# Mutating a helical minibinder against a DUF493 protein

The surface this binder covers runs across a β-sheet edged with charged residues, over the hydrophobic end of the target chain, and onto a neighbouring helix. The target is a DUF493 domain-containing protein from a Gammaproteobacteria bacterium, and the binder is a 76-residue helical miniprotein. All structures and binding outcomes here are predictions, with no experimental measurements behind them.

Target sequence: MVFNVFNFKGTAMADEPQSLDEPRLQRLAEMLDQQTTWPADYLFKFIVPVNEADEVKALFLNEALTMRESRTGKYVSVSVNQRVASSAEVVAFYRSAAKIKGLISL

Starting binder: QKKKKKKKKKKKKEKKKKKGGGSAEERREDLMEIFELFEEQLKEMLSSMPPKQMEALALIWESQYEQIRAKIASLQ

In silico complex, binder last:
């Protein structure tokens, strides 16, 4: 149920949506380790401005990428099933992705 | 200086308001488009995601959802 996980927390942020902060990344890694046997396939999904999509592709040298454009084509979602060896590797991908301008993690 | 832009190869998109950096309205519309895509993709993930990932990823979704909504509201 989507609504229950989207608490109203309304915190003032930068002008753009931000990627995960380090405390959330560490909590994510802990939760993944409780529920996952490594190695495993992990679904990464990001939204970026369309002109940044190639940078996302370069991050995941895996060619199994799926992309969907936003209504006007200004933004694109990039989905990749990536085989990862550990929760630390998952976190490393999120950290690298966070350097891409305008990127949103799902 | 807003001339009819240079080469409108074949402009049928009736996009007219030059947006040079965007008024607050233009930025709000961009964020709403991002939010549309976000919700669409989130619904797709929820319908197909392995259960073991769903609980962990709620941390990501909650943060991003709130930031996007707050930014849209602040640009009214």
């Amino acid at each position: 149920m989507v609504f229950n996980v989207f608490n109203f927390k309304g915190t003032a942020m930068a002008d753009e949506p931000q990627s995960l902060d380090e405390p959330r990344l560490q909590r994510l890694a802990e939760m993944l380790d409780q529920q996952t046997t490594w190695p495993a396939d992990y679904l990464f999904k990001f939204i970026v401005p369309v002109n940044e999509a190639d940078e996302v592709k370069a991050l995941f040298l895996n060619e199994a990428l799926t992309m969907r454009e936003s209504r006007t084509g200004k933004y694109v979602s990039v989905s990749v099933n990536q085989r990862v060896a550990s929760s630390a590797e998952v976190v490393a991908f999120y950290r690298s992705a966070a350097k891409i301008k305008g990127l949103i993690s799902l | 200086q807003k001339k009819k832009k240079k080469k409108k190869k074949k402009k049928k998109k009736e996009k007219k308001k030059k947006k040079g950096g965007g008024s607050a309205e233009e930025r709000r519309e961009d964020l709403m488009e991002i939010f549309e895509l976000f919700e669409e993709q989130l619904k797709e993930m929820l319908s197909s995601m392995p259960p073991k990932q769903m609980e962990a990823l709620a941390l990501i979704w909650e943060s991003q959802y709130e930031q996007i909504r707050a930014k849209i509201a602040s640009l009214q």

At the outset, the binder's second helix lies along the sheet, meeting target Ile47, Tyr75 and Ser77. Its third helix covers target Leu20, Leu28, Met31 and Tyr94, and both helices reach the target's last residue, Leu106. Each step mutates the template, meaning the best binder so far, and is judged against it.

## Step 1: L31G

After L31G, the binder shows a predicted loss in affinity relative to the template. Position 31, in the binder's second helix, has no persistent contact with the target as either leucine or glycine. Nearby, binder Gln41 loses its packing against target Lys45. The cost is probably indirect, since glycine favors helices poorly and may loosen this one. The template stays.

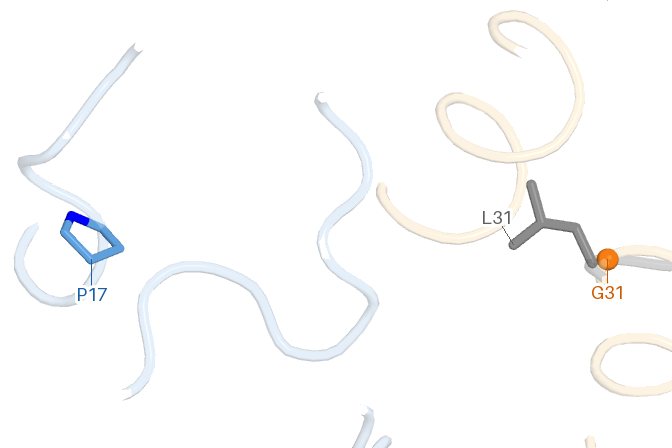
L31G near target Pro17, with the old side chain gray, the new one orange and target residues blue. Only one of the repeated predictions is pictured each time, with dashes for its possible hydrogen bonds; the text follows the consensus of the predictions, so the two can differ.

## Step 2: L37F

Under L37F, predicted binding is essentially unaffected. Binder Leu37 sits on the sheet among target Ile47, Ser70, Tyr75, Val76 and Ser77. Phenylalanine keeps these neighbours and also reaches target Glu69, while binder Glu44 gains a salt bridge to target Lys45. The ring apparently fits in this setting but brings no advantage, so leucine remains.

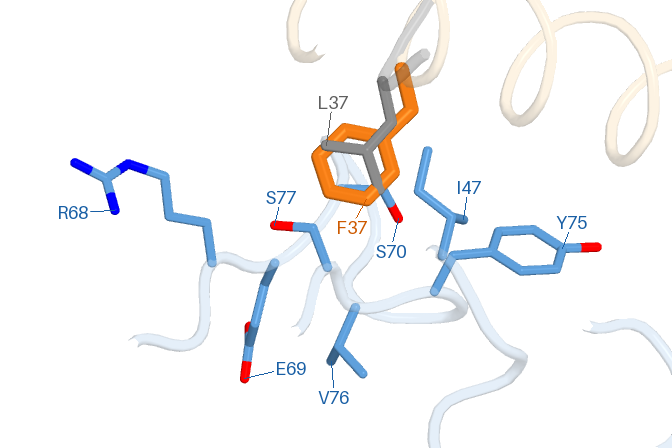
L37F among target Ile47, Arg68, Glu69, Ser70, Tyr75, Val76 and Ser77.

## Step 3: A56L

All told, the A56L variant is predicted to bind more weakly. Ala56, in the binder's third helix, rests against target Leu32. Leucine extends to target Leu28 and Met31 as well, but the binder moves on the target and its Gln41 stops packing against target Lys45. A branched side chain may be hard to seat between these helices without displacing them. The mutation is dropped.

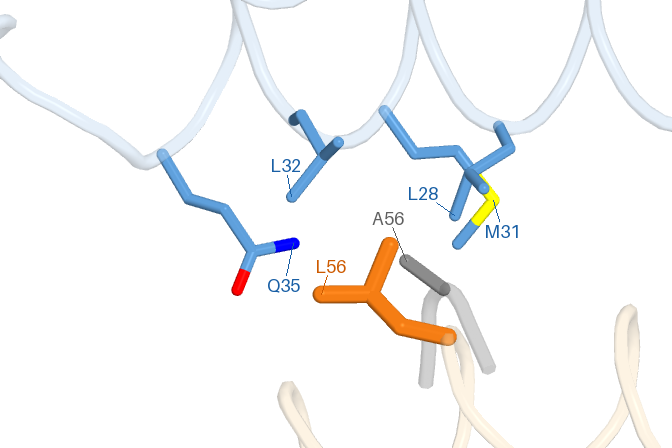
A56L beside target Leu28, Met31, Leu32 and Gln35.

## Step 4: D30E

In the D30E variant, modelled recognition of the target is intact. Binder Asp30 forms a salt bridge with target Lys74 and leans on target Tyr75. The longer glutamate loses the bridge and only grazes the tyrosine, which suggests that this peripheral ion pair contributes little. The template is unchanged.

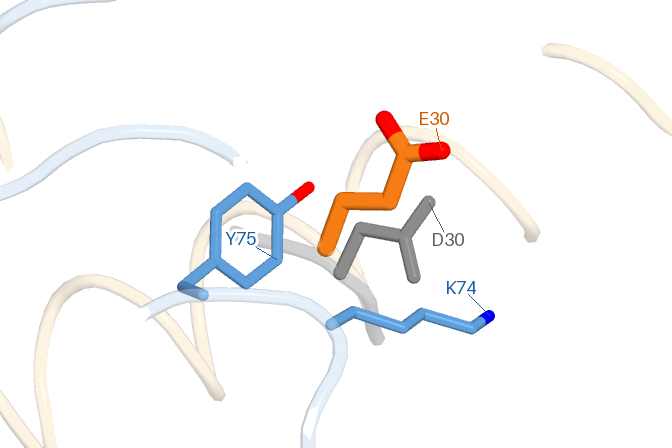
D30E next to target Lys74 and Tyr75.

## Step 5: W61L

After W61L, the binder shows a large predicted loss in affinity. Trp61, in the binder's third helix, lies against target Leu106, and with leucine in its place the binder can no longer be positioned reliably. There are thus no new contacts to interpret. The broad indole may both cover Leu106 and brace the binder's own helices. Tryptophan stays.

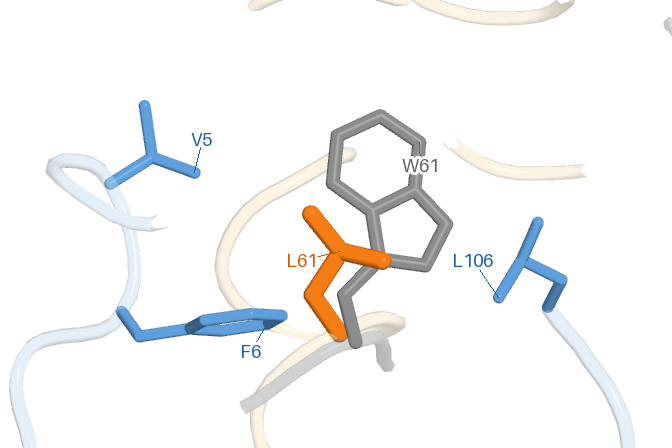
W61L with target Val5, Phe6 and Leu106.

## Step 6: L46K

Under L46K, predicted binding is much better. Neither side chain at this position in the binder's second helix holds a lasting contact with the target. The binder settles differently: its Glu44 pairs with target Lys45, while its Gln41 and Gln67 lose their packing against target Lys45 and Gln18, respectively.

These contacts do not explain the gain, as the same salt bridge appeared in step 2 without benefit. Lysine may influence how the binder's helices sit together. This variant becomes the template.

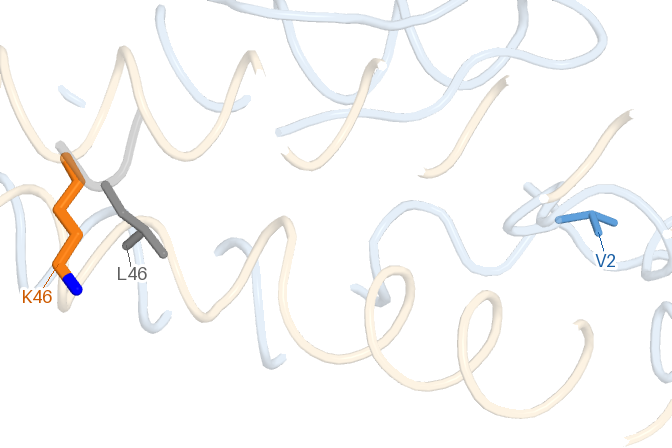
L46K near target Val2.

## Step 7: R27S/L37Y/M45E

All told, the R27S/L37Y/M45E variant is predicted to bind far more weakly. Binder position 27 stays clear of the target. Tyr37 hydrogen-bonds to target Ser77 and the Arg68 backbone but gives up Val76. Glu45 forms a salt bridge with target Lys45, at the price of methionine's contact with target Leu106.

The binder also moves, and its Glu40 parts from target Arg68. The new polar bonds may fail to repay the lost hydrophobic packing, though no single mutation can be blamed. None is kept.

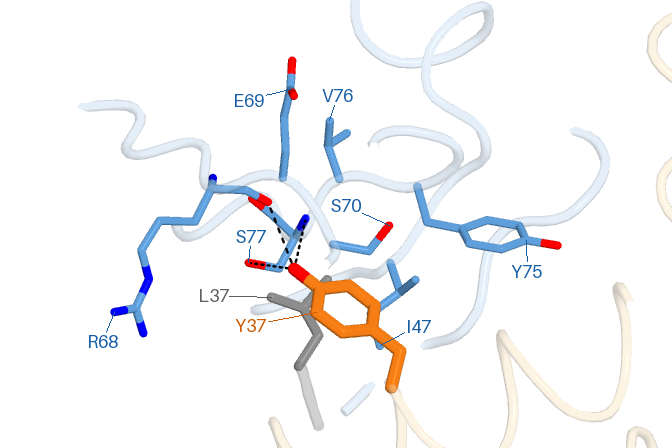
L37Y among target Ile47, Arg68, Glu69, Ser70, Tyr75, Val76 and Ser77.

## Step 8: D30S/L37S/K52V

In the D30S/L37S/K52V variant, modelled recognition is much poorer. Binder Ser30 loses the salt bridge to target Lys74, and Ser37 retains only target Ile47 from leucine's broad footprint. Binder Val52 rests against target Gln35, where Lys52 made a backbone hydrogen bond. Since losing the Lys74 bridge was harmless in step 4, the space left at position 37 is the likeliest cause, although it is not isolated here. The L46K template stands.

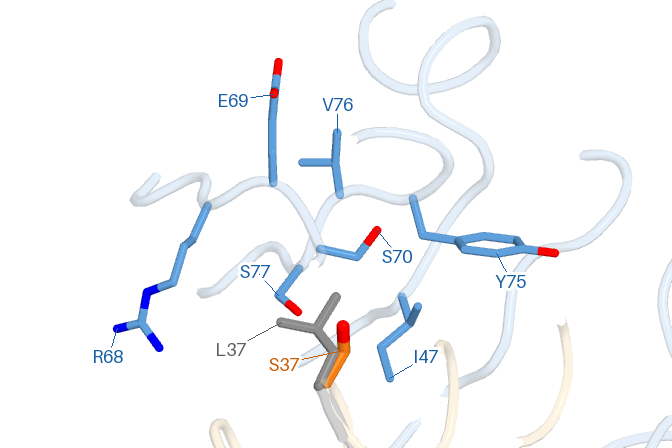
L37S with target Ile47, Arg68, Glu69, Ser70, Tyr75, Val76 and Ser77.

## Step 9: L37F

After L37F, now in the L46K background, the binder shows a predicted loss in affinity. The ring again adds target Glu69 to leucine's contacts. This time binder Glu44 switches from target Lys45 to Arg68, and binder Ala56 loses target Met31. The repositioned binder may accommodate the ring less easily, so a substitution tolerated in one background can cost in another. Leucine is retained.

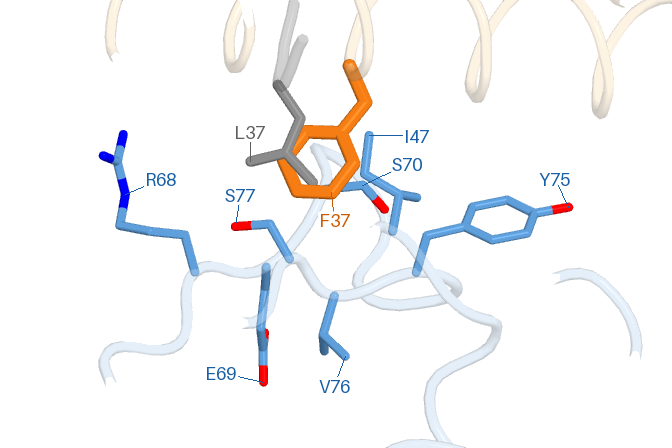
L37F against target Ile47, Arg68, Glu69, Ser70, Tyr75, Val76 and Ser77.

## Step 10: S47R

Under S47R, predicted binding is about the same. Neither serine nor arginine at this position in the binder's second helix engages the target, so the added charge presumably faces solvent. The mutation is not carried forward.

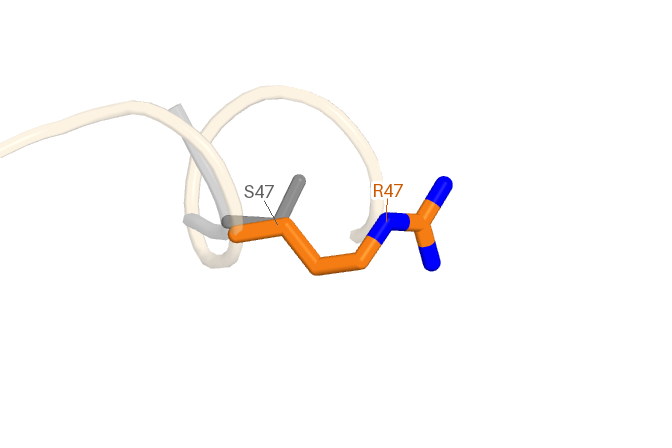
S47R, with no target residue close enough to be drawn.

## Step 11: M45I

All told, the M45I variant is predicted to bind more weakly. Isoleucine touches the same target residues as binder Met45, Lys45 and Leu106, and binder Gln64 even gains a hydrogen bond to the target Ser105 backbone. The contacts leave the loss unexplained. Flexible methionine may fit the space better than β-branched isoleucine, which also suits a helix less well. Methionine stays.

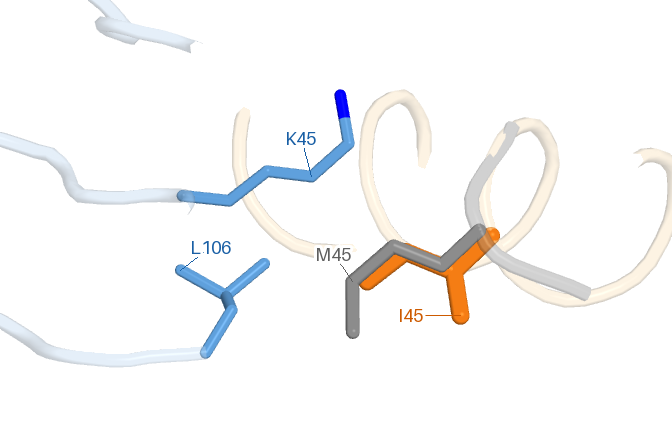
M45I beside target Lys45 and Leu106.

## Step 12: Q41E/L57R/I60V

In the Q41E/L57R/I60V variant, modelled recognition is better. Binder Gln41 hydrogen-bonded to target Lys45 and Ser77. Glutamate keeps the Ser77 bond and forms salt bridges with target Lys45 and Arg68, a natural match for this basic patch. Binder Glu44 switches from Lys45 to Arg68.

Binder Leu57 touched only target Tyr42. Arginine keeps that contact, lies against target Leu106 and hydrogen-bonds to the backbones of target Leu43 and Leu106. Binder Val60 preserves isoleucine's contacts with target Leu20, Leu28, Tyr94, Ser105 and Leu106. The new polar interactions plausibly account for the gain, but the credit cannot be divided. All three mutations enter the template.

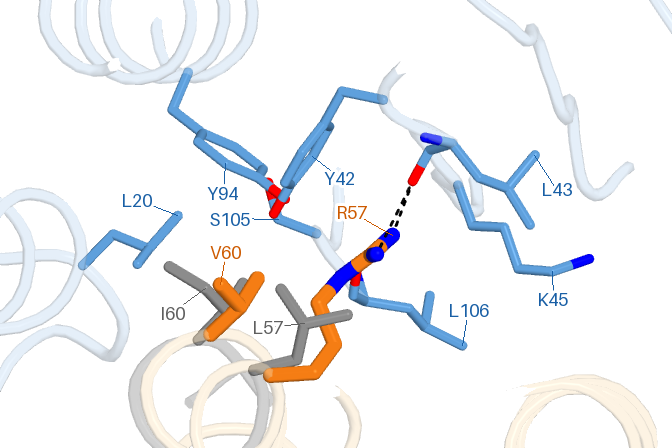
I60V and L57R with target Leu20, Tyr42, Leu43, Lys45, Tyr94, Ser105 and Leu106.

## Step 13: K11Y/K15V/M54L

After K11Y/K15V/M54L, the binder shows predicted parity in affinity with the template. Positions 11 and 15 lie in the binder's lysine-rich first helix and position 54 in its third, and none engages the target before or after. Binder Glu44 regains its bridge to target Lys45, with no evident benefit. The template is unchanged.

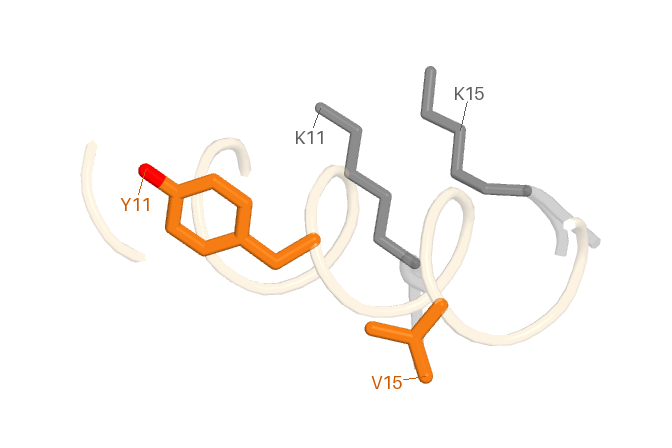
K11Y and K15V, with the old binder laid onto the new pose and no target residue close enough to be drawn.

## Step 14: M54L

Under M54L alone, predicted binding is again unaffected. One hydrophobic, helix-friendly side chain replaces another, and neither makes sustained contact with the target. Together with step 13, this suggests that the first-helix pair was also neutral. Binder Met54 remains.

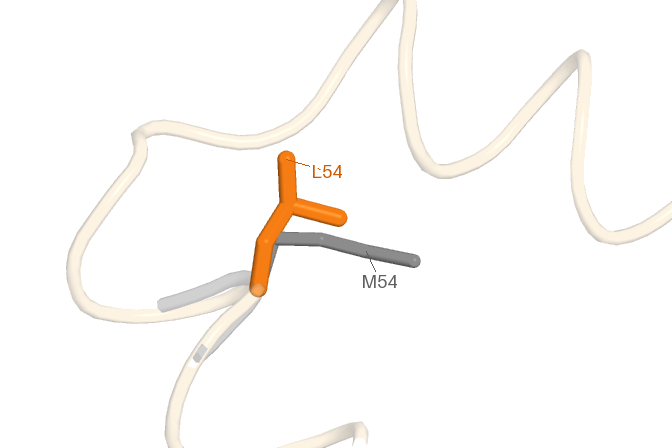
M54L, with no target residue near enough to be drawn.

## Step 15: D30G/E44F/R57D

All told, the D30G/E44F/R57D variant is predicted to bind more weakly. Binder Gly30 loses the bridge to target Lys74, and Phe44 replaces a salt bridge to target Arg68 with simple packing. Binder Asp57 hydrogen-bonds to target Tyr42 but lacks arginine's bonds to the target Leu43 and Leu106 backbones. A short carboxylate cannot donate to backbone carbonyls, so this is a plausible cause, but the other two mutations may contribute. All are discarded.

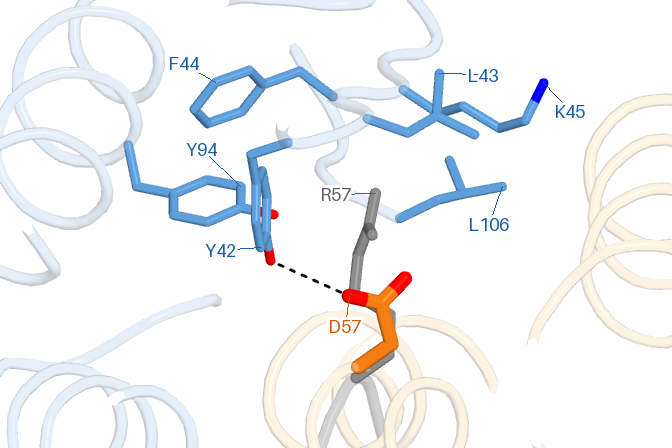
R57D with target Tyr42, Leu43, Phe44, Lys45, Tyr94 and Leu106.

## Step 16: A56K

In the A56K variant, modelled recognition is intact. Lysine keeps alanine's contact with target Met31 and hydrogen-bonds to target Gln35, while binder Lys52 and Gln53 lose their backbone bonds to that glutamine. It looks like an even trade. Unlike the leucine of step 3, a slender lysine may bend toward solvent, though the templates also differ. Alanine is retained.

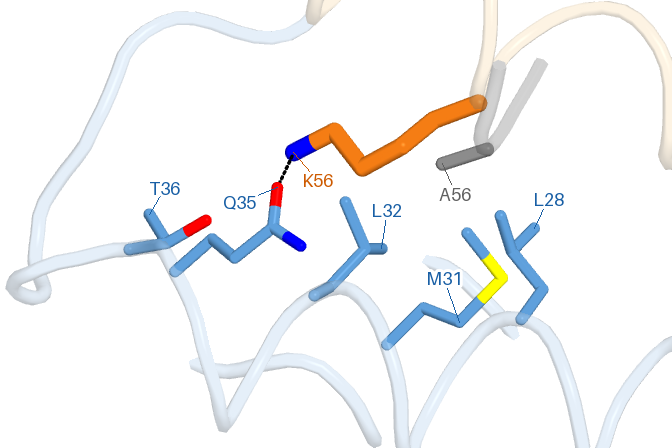
A56K beside target Leu28, Met31, Leu32, Gln35 and Thr36.

## Step 17: E55D

After E55D, the binder shows predicted parity in affinity with the template. Glu55, in the binder's third helix, lies against target Met31, which the shorter aspartate scarcely reaches. This contact at the rim appears dispensable, and the template stays.

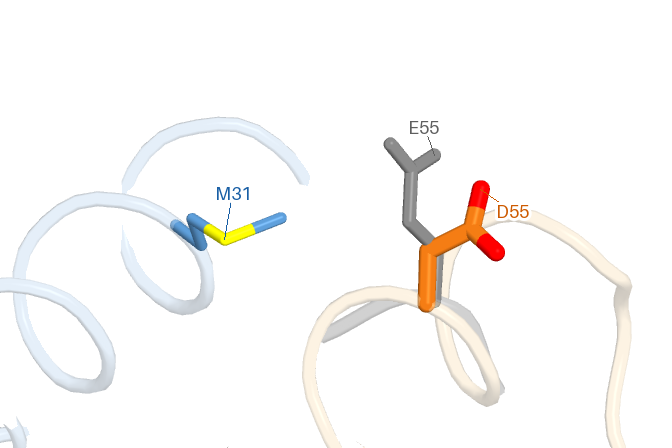
E55D next to target Met31.

## The resulting binder

The best design is the step 12 variant, carrying Q41E/L46K/L57R/I60V. It is predicted to bind far better than the starting binder, and its interface is modelled with confidence.

Final binder: QKKKKKKKKKKKKEKKKKKGGGSAEERREDLMEIFELFEEELKEMKSSMPPKQMEARALVWESQYEQIRAKIASLQ

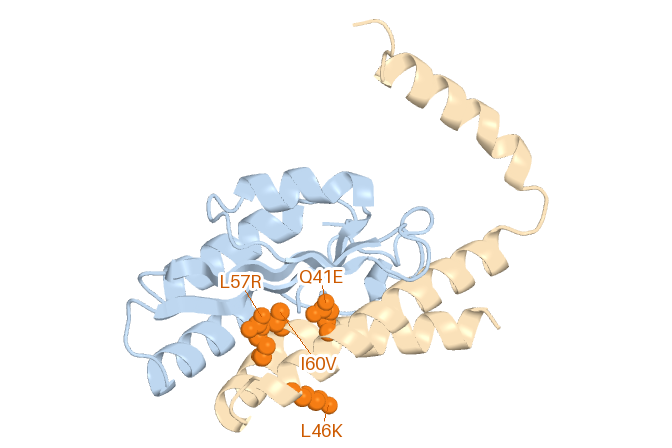
The whole final complex, with the target pale blue, the binder pale orange and side chains that differ from the start as orange spheres.

## What this target wants from a binder

The predictions favor a hydrophobic centre. Binder Leu37 covers the sheet around target Ile47 and Tyr75, while binder Phe38, Met45, Val60 and Trp61 gather around target Leu106. Position 61 appears to need its large aromatic ring, position 45 prefers methionine to isoleucine, and nothing tried at position 37 surpasses leucine.

Around this centre, they favor acidic side chains at binder positions 41 and 44, facing target Lys45 and Arg68, and a long hydrogen-bond donor such as arginine at 57. That evidence comes from combined mutations. Lysine at binder position 46 gives the largest predicted gain despite making no direct contact, whereas the tested changes at 47, 54 and 55, and glutamate at 30, matter little.

The predictions argue against glycine at binder position 31, leucine at 56 or 61, and combinations that put polar residues at 37 and 45 or strip away the Arg57 hydrogen bonds. Extra contacts alone are a poor guide, since several variants gain them with no improvement in predicted binding.